The target is a bacterial type-4 uracil-DNA glycosylase: MTERPEQPDWLKEIEAFFEWYTDLFGNQFYLQEEVEEPAVPSATHAAPTPAKPKTPRVRKEHPLTPLQKFFQEIKDCQKCALGKTRTKFVFGVGNEHADIMFVGEAPGRDEDLQGEPFVGRAGQLLTRMLEHIHLKREDVYIANILKCRPPNNRDPLPEEVRECIPYLHRQIEMIQPKVLVALGRVAAQNLLNTKQSLSQLRGKVMEYRGIPMIITYHPAAVLRNMNLLDVALEDFRFIARFVKEVVDKPKNS

The starting design is a 90-residue minibinder: SEILREMRKVLRSLRRLGGKVDASNAIRSMERVIENYDELSIKDLLMELYAIFMTVYKIYMLSDDPEVKAMSKSIMNKITKVMYMLYRLL

Predicted structure:
Amino acid sequence: MTERPEQPDWLKEIEAFFEWYTDLFGNQFYLQEEVEEPAVPSATHAAPTPAKPKTPRVRKEHPLTPLQKFFQEIKDCQKCALGKTRTKFVFGVGNEHADIMFVGEAPGRDEDLQGEPFVGRAGQLLTRMLEHIHLKREDVYIANILKCRPPNNRDPLPEEVRECIPYLHRQIEMIQPKVLVALGRVAAQNLLNTKQSLSQLRGKVMEYRGIPMIITYHPAAVLRNMNLLDVALEDFRFIARFVKEVVDKPKNS
Amino acid sequence: SEILREMRKVLRSLRRLGGKVDASNAIRSMERVIENYDELSIKDLLMELYAIFMTVYKIYMLSDDPEVKAMSKSIMNKITKVMYMLYRLL
Repeated sequence: MTERPEQPDWLKEIEAFFEWYTDLFGNQFYLQEEVEEPAVPSATHAAPTPAKPKTPRVRKEHPLTPLQKFFQEIKDCQKCALGKTRTKFVFGVGNEHADIMFVGEAPGRDEDLQGEPFVGRAGQLLTRMLEHIHLKREDVYIANILKCRPPNNRDPLPEEVRECIPYLHRQIEMIQPKVLVALGRVAAQNLLNTKQSLSQLRGKVMEYRGIPMIITYHPAAVLRNMNLLDVALEDFRFIARFVKEVVDKPKNS
Repeated sequence: SEILREMRKVLRSLRRLGGKVDASNAIRSMERVIENYDELSIKDLLMELYAIFMTVYKIYMLSDDPEVKAMSKSIMNKITKVMYMLYRLL
């Protein structure tokens, strides 16, 4: 290999940007001749029809995983008052063997209606932040401290957390992620049993029962204060680098 | 020049985006880059375009309007094309 002259920092940054852009969006955009300007909104008048499975109709015999069995055991929970007001129990979603598990606060309106965490505006931002580091939702596991929506999206009460958080502890035990990510103050404080502020906890690698834990802003906070986006994206880039070091290069192989 | 012509396409697209969301900072920044094109180094042009890209990228990241997201993505592609044209001159 020939030695390369050292490049200035600004040029390294520009070249890193091109690599990042290409990985995220593909390189066809800046390699092509002039692209046709009007993107007419495609008004396909046919409703999308999902592809029909070609498999014959057979009785479904799919053994449940331990995590799925746990969901079936707790899906009708009424241990706290939120069980009476929820529309759907929001257990969690994603890869049951994920290296990264994200933990938020509680279901909002869209999550309650759909039965999945992080599907509203904040959840869509989380998805785009995952894309920023070349991850999809299905590559990770996503859950909340609470499984039921608090009325009017109020903050969780201590009693609600006490009754519900044991389910999250069990999910973490079953999934055994390499890294936990706490999204916002409520998740961080309850996982760490601390009263420290988000500003005191962010920027460090904390620990939850032997699992490294990184703390960043909840996507809803970023939506309310766009100045936080740059910091949150840097946190996500740090998460990606940290997980890669833990997974790909164990120090005592 | 062809680079300047492509920069003007970016500005037109930014102004259309500005009809739907606040893109005034990106528009003003792009206007300054075009106005000072002959006086700026390739480094300065690249770093200014990178900053404009990041402004549009934040609009893309924070919007829940599919049309705004599609327009922002198209603008990001145009900016990256101009940046690559400049990069090739190094």

The site combines an aromatic-rich stretch of the target, from Trp10 to Phe29, with a surface where Leu125, Met226 and Leu229 lie among the charged Arg121, Arg128 and Asp230. The binder meets it mainly through helices 3 and 4 and their connecting loop. All structures and outcomes here are computed predictions for this interface, not measurements. Each step edits the incumbent, the best design so far.

Step 1 makes E2R in helix 1, where Glu2 has no lasting contact with the target. The variant performs much like the incumbent in silico and is not kept. Arg2 finds no partner either, which probably explains why reversing the charge matters so little.

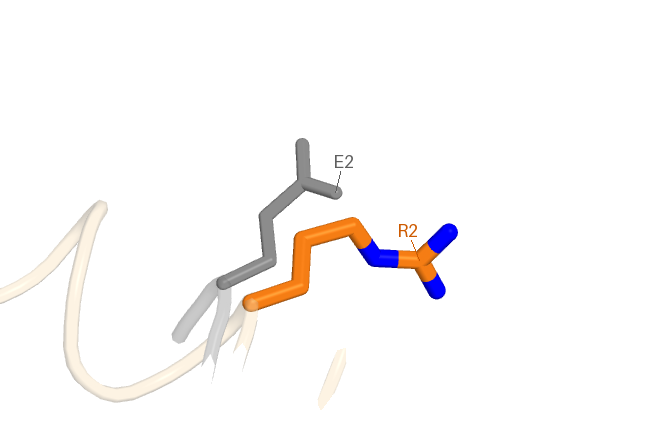
E2R, with no target residue near enough to draw; close-ups show old side chains in gray, new ones in orange and target residues in blue. Dashes in these pictures mark polar contacts in a single prediction; a bond that most other predictions lack is treated as absent in the text.

Step 2 introduces K69E/M76Y in helix 4. Lys69 lies near the target's like-charged Arg128, and Met76 grazes target Tyr21 and Phe25. The pair outperforms the incumbent in silico and is carried forward. Glu69 forms a salt bridge with Arg128, and Tyr76 rests against Phe25. Relieved repulsion and aromatic packing may both help, but this step cannot separate them.

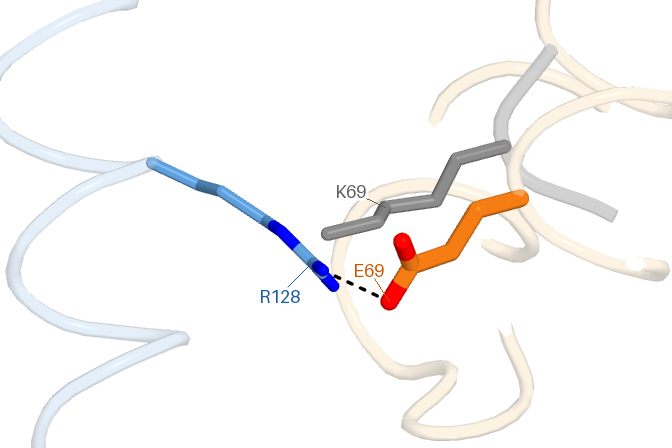
K69E beside target Arg128.

Step 3, F53V, replaces a helix 3 ring nestled among target Phe17, Trp20 and Tyr21. The edit is expected to reduce affinity and is dropped. Val53 retains only Phe17, apparently being too short to span the aromatic cluster.

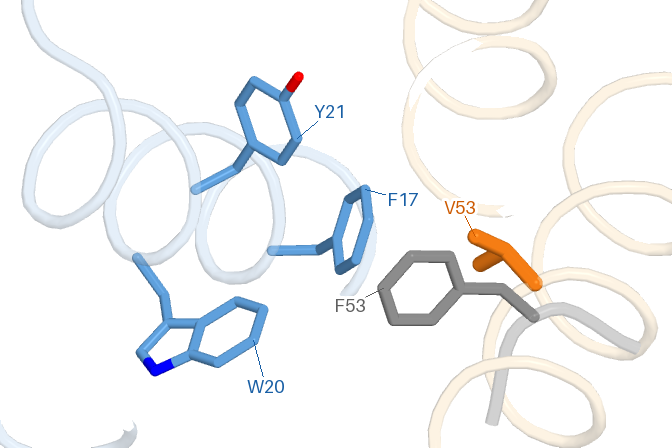
F53V with target Phe17, Trp20 and Tyr21.

Step 4 applies E69Q to the glutamate paired with target Arg128. Predicted affinity is essentially unchanged, and Glu69 stays. Gln69 only brushes Arg128, so the salt bridge seems dispensable here. The gain in step 2 may owe more to removing the lysine or adding Tyr76.

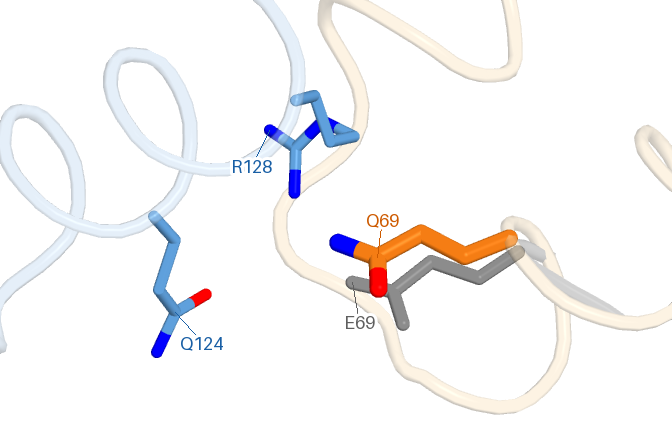
E69Q with target Gln124 and Arg128.

Step 5 combines Y57R/M83L. In helix 3, Tyr57 lies against target Trp20 and His132, hydrogen-bonding to the latter; in helix 4, Met83 touches target Phe17 and Phe18. The variant underperforms by a wide margin in silico and is discarded. Arg57 pairs with target Asp230 but approaches the target's positive Arg237, while binder Lys58 loses its own bridge to Asp230. Leu83 keeps only Phe18. Lost aromatic contacts and competing charges are both plausible causes.

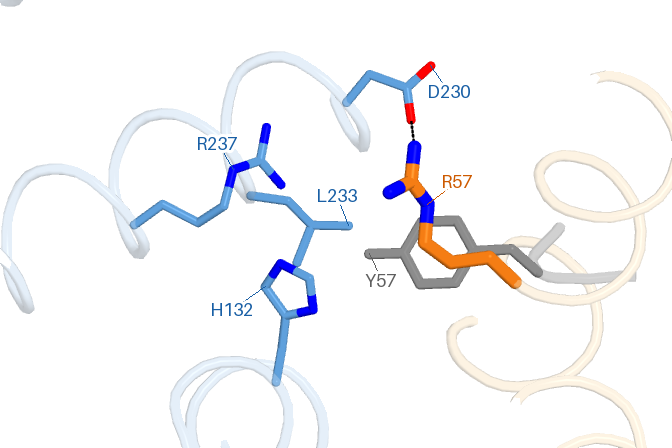
Y57R with target His132, Asp230, Leu233 and Arg237, the old binder overlaid on the new pose.

Step 6 makes K43F/L62F at opposite ends of helix 3. Lys43 leans on target Trp10, and Leu62 fits among target Leu125, Met226 and Leu229. These edits are expected to reduce affinity sharply, and neither is kept. The variant cannot be placed reliably on the target, so its contacts are unknown. A rigid ring might overcrowd the leucine's niche, though K43F could also be responsible.

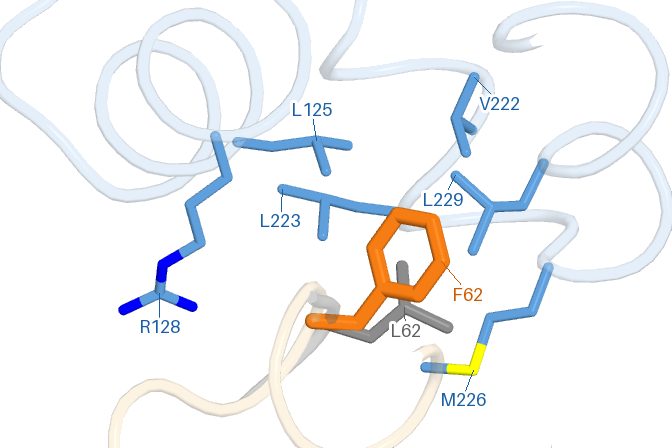
L62F overlaid on the earlier pose, with target Leu125, Arg128, Val222, Leu223, Met226 and Leu229.

Step 7 tries S63Y/K73L. Ser63, in the loop, has a backbone hydrogen bond with target Arg128, and Lys73 in helix 4 skims target Phe25. In silico the pair underperforms, leaving the incumbent in place. Tyr63 keeps the backbone bond and Leu73 settles against Phe25, but the binder shifts, losing its salt bridge to target Arg121 and its hydrogen bond to target Tyr21. Those losses may outweigh the added packing.

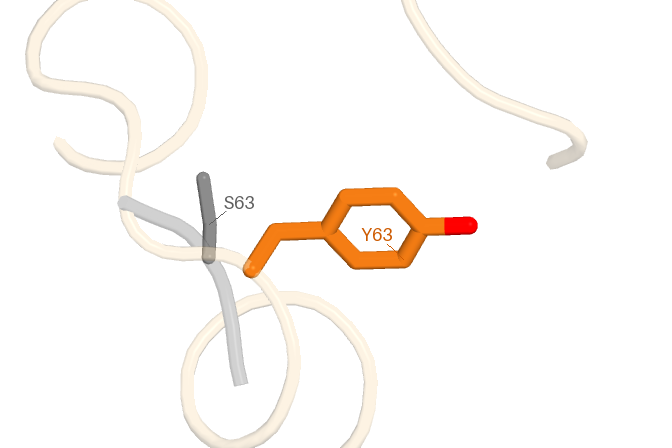
S63Y, with the old binder overlaid on the new pose and no target residue near enough to draw.

Step 8, D64W, changes the loop aspartate that forms the salt bridge with target Arg121. This edit is expected to enhance affinity and joins the incumbent. Trp64 lies across target Gly120, Arg121 and Gln124. Its broad ring probably buries enough surface to more than repay the lost ion pair, which would be weakened by any surrounding water.

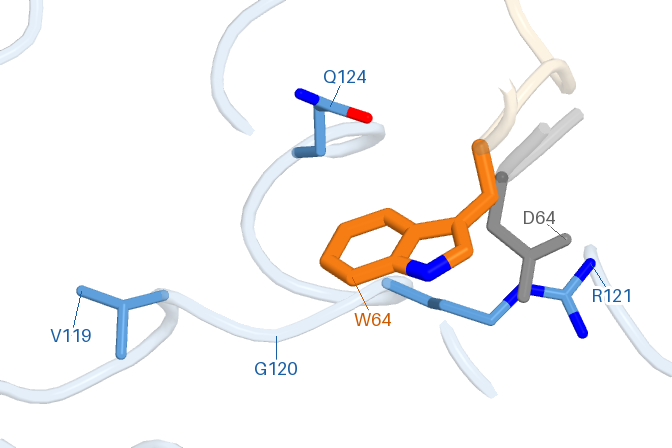
D64W with target Val119, Gly120, Arg121 and Gln124.

Step 9 introduces M61N/Y76M. Met61 in helix 3 contacts target Leu125, Arg128 and Met129, with a backbone hydrogen bond to Arg128, while Tyr76 touches target Phe25. The variant greatly underperforms in silico and is rejected. The binder moves, and Asn61 hydrogen-bonds to target Arg185 instead; Met76 still reaches Phe25. A short polar amide likely suits the methionine's largely nonpolar seat poorly, although its effect is not isolated.

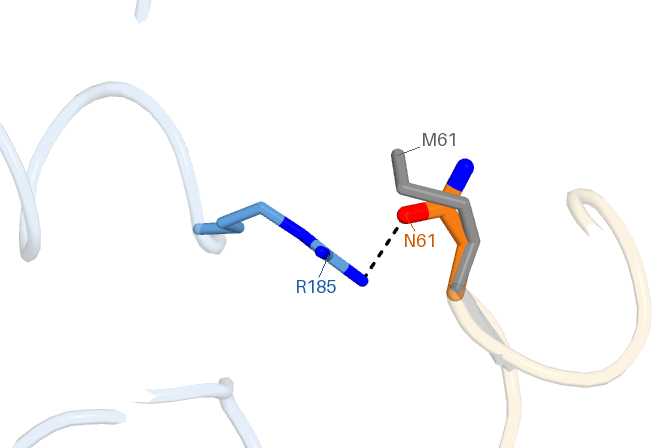
M61N with target Arg185, the old binder overlaid on the new pose.

Step 10, M61A/W64E, alters the same methionine together with the tryptophan covering target Gly120, Arg121 and Gln124. A large reduction in affinity is expected, so the incumbent stands. In a displaced pose, Ala61 meets target Leu223 and Arg224, Glu64 hardly reaches target Asn152, and helix 3 loses its bonds to target His132 and Asp230. Removing both bulky side chains probably deprives the binder of packing that holds it in position.

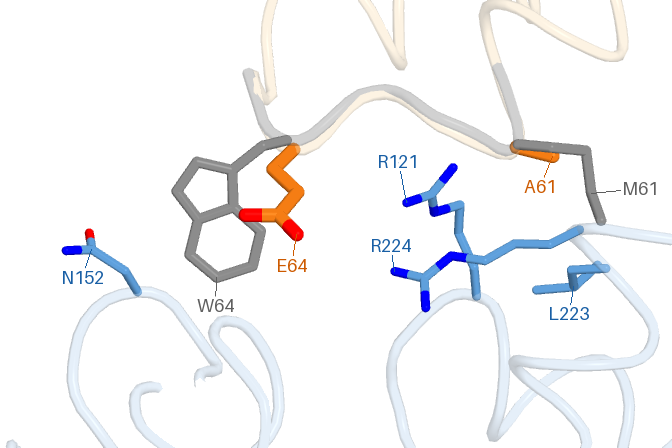
M61A/W64E with target Arg121, Asn152, Leu223 and Arg224, the old binder overlaid on the new pose.

Step 11 makes W64E/T80V, again replacing the ring over target Arg121. Thr80 in helix 4 sits among target Phe17, Phe18, Tyr21 and Phe29. The combination underperforms in silico and is set aside. Glu64 restores a salt bridge to Arg121 but gives up the wider packing, and Val80 loses Phe29; either could be costly. The milder decline than in step 10 suggests that losing Met61 mattered there.

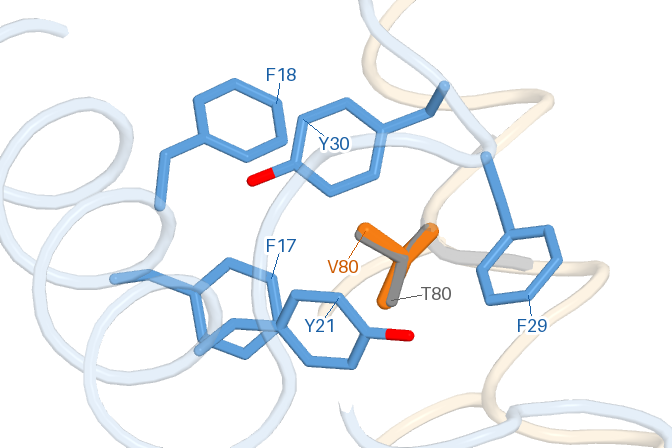
T80V with target Phe17, Phe18, Tyr21, Phe29 and Tyr30.

Step 12 places A70L/N77T in helix 4, where Ala70 has no stable target contact and Asn77 hydrogen-bonds to target Tyr21. The result roughly matches the incumbent in silico and is not adopted. Leu70 remains unengaged and Thr77 preserves the hydrogen bond, consistent with one small polar side chain standing in for another.

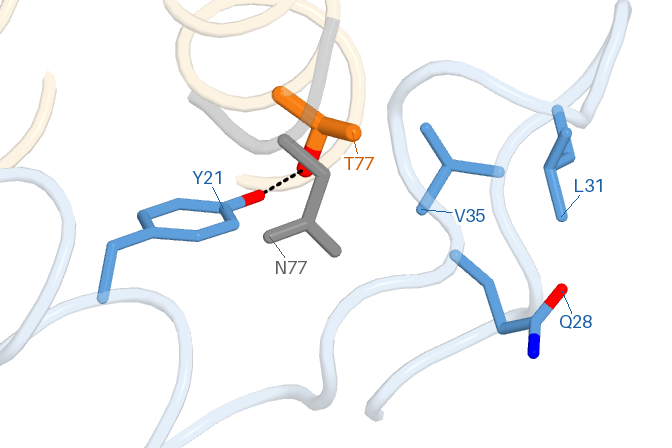
N77T with target Tyr21, Gln28, Leu31 and Val35.

Step 13 tries S29A/Y60W. Ser29 in helix 2 makes no persistent target contact, whereas Tyr60 in helix 3 lies against target Arg128 and hydrogen-bonds to target Glu131. The variant outperforms in silico and becomes the incumbent. Trp60 keeps the packing and a backbone hydrogen bond with Arg128 but loses Glu131, and binder Met61 trades target Met129 for Leu229. Ala29 stays out of contact. The contacts do not clearly explain the gain; the larger ring may cover the arginine better, or alanine may stabilize its helix.

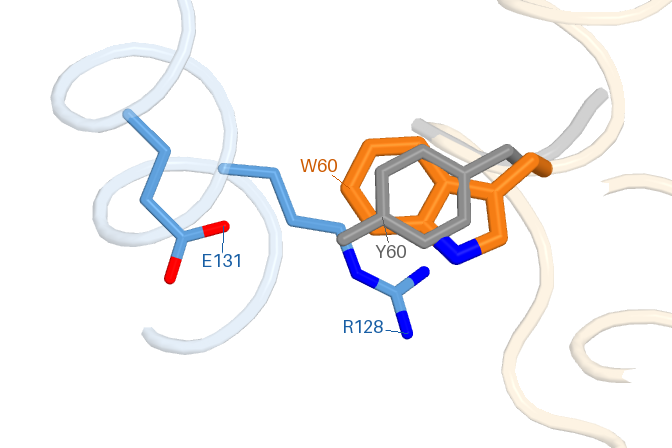
Y60W with target Arg128 and Glu131.

Step 14, E69Y/T80W, replaces the glutamate bridging to target Arg128 and the threonine amid target Phe17, Phe18, Tyr21 and Phe29. Together the edits are expected to reduce affinity, and both are dropped. Tyr69 touches target Pro41 and Arg128 without a salt bridge, Trp80 keeps the threonine's partners, and binder Tyr50 loses contact with target Glu13. The extra bulk may fit awkwardly, but the contacts leave the cause uncertain.

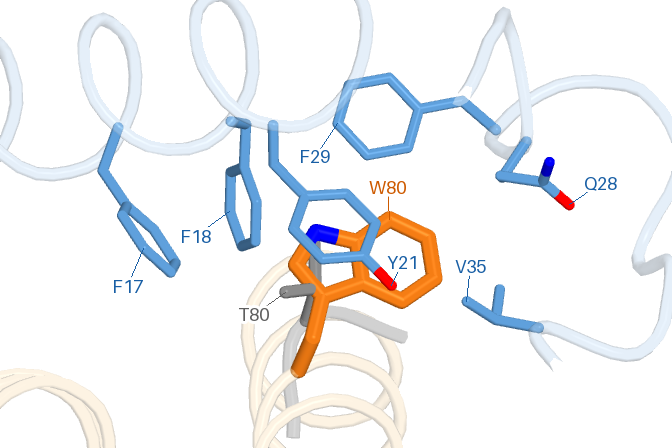
T80W with target Phe17, Phe18, Tyr21, Gln28, Phe29 and Val35.

Step 15 combines K43R/E69Q, at residues touching target Trp10 and Arg128 respectively. It underperforms the incumbent in silico and is not retained. Arg43 still rests on Trp10, while Gln69 only grazes target Gln124 and Arg128. Since E69Q alone was neutral, suspicion falls on K43R, though the salt bridge could matter more in this later design.

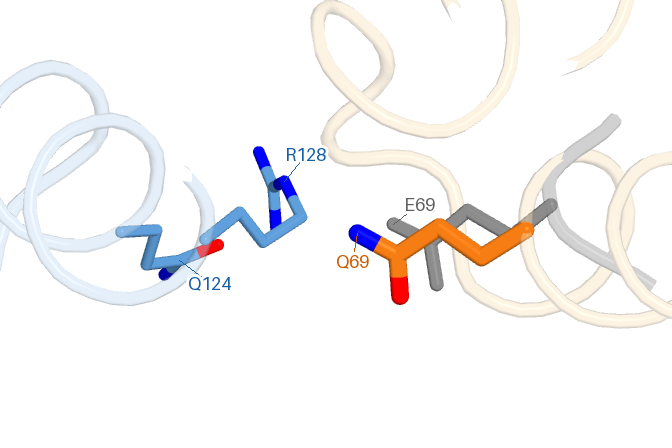
E69Q near target Gln124 and Arg128.

Step 16 makes K58D in helix 3, where Lys58 runs along target Leu229 and forms a salt bridge with target Asp230. The edit is expected to reduce affinity greatly and is rejected. Asp58 has no steady partner, and the binder shifts, losing hydrogen bonds to target His132 and Arg128. Aspartate lacks lysine's long nonpolar stem and is probably repelled by Asp230.

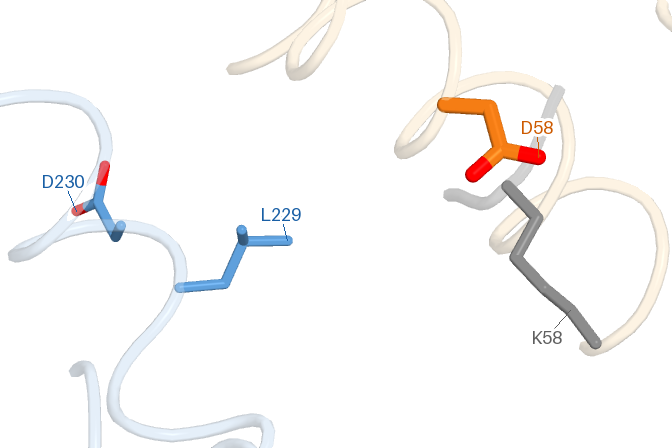
K58D with target Leu229 and Asp230.

The best design overall carries S29A/Y60W/D64W/K69E/M76Y, has a confidently predicted interface and far outperforms the start in silico: SEILREMRKVLRSLRRLGGKVDASNAIRAMERVIENYDELSIKDLLMELYAIFMTVYKIWMLSWDPEVEAMSKSIYNKITKVMYMLYRLL

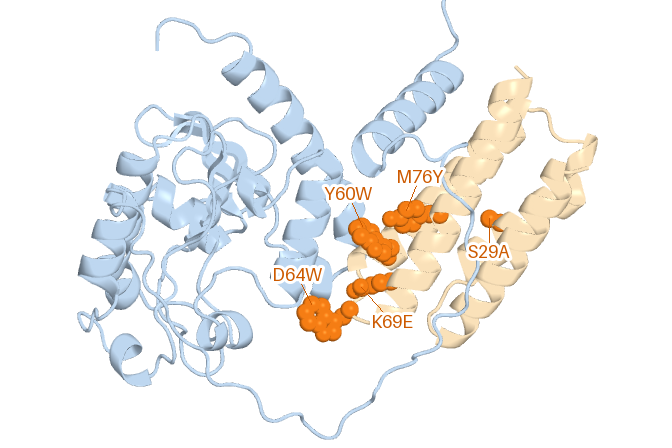
The final complex, with the target in pale blue, the binder in pale orange and side chains that differ from the start as orange spheres.

Against this target, the predictions favor broad nonpolar packing supported by well-placed charges. Binder helix 3 does best with aromatic Phe53 and Tyr57 around target Trp20, hydrophobic Met61 and Leu62 against target Leu125 and Leu229, and a long, positive Lys58 facing target Asp230. Large rings at binder positions 60 and 64 suit target Arg128 and Arg121. In helix 4, Tyr76, Thr80, Met83, Tyr84 and Tyr87 line the target's aromatic stretch, with a small hydrogen-bonding residue at 77 and glutamate, or possibly glutamine, at 69. The preferences for Phe53, Lys58 and Trp64 rest on single edits; most others are inferred from paired edits or contacts alone.

The predictions disfavor shrinking binder position 53 or making 58 acidic. Less certainly, they argue against short side chains at 61, positive charge at 57 or 69, and extra bulk at 62, 63 or 80. They also suggest that a new contact is seldom worth having if it displaces the binder from those it already makes.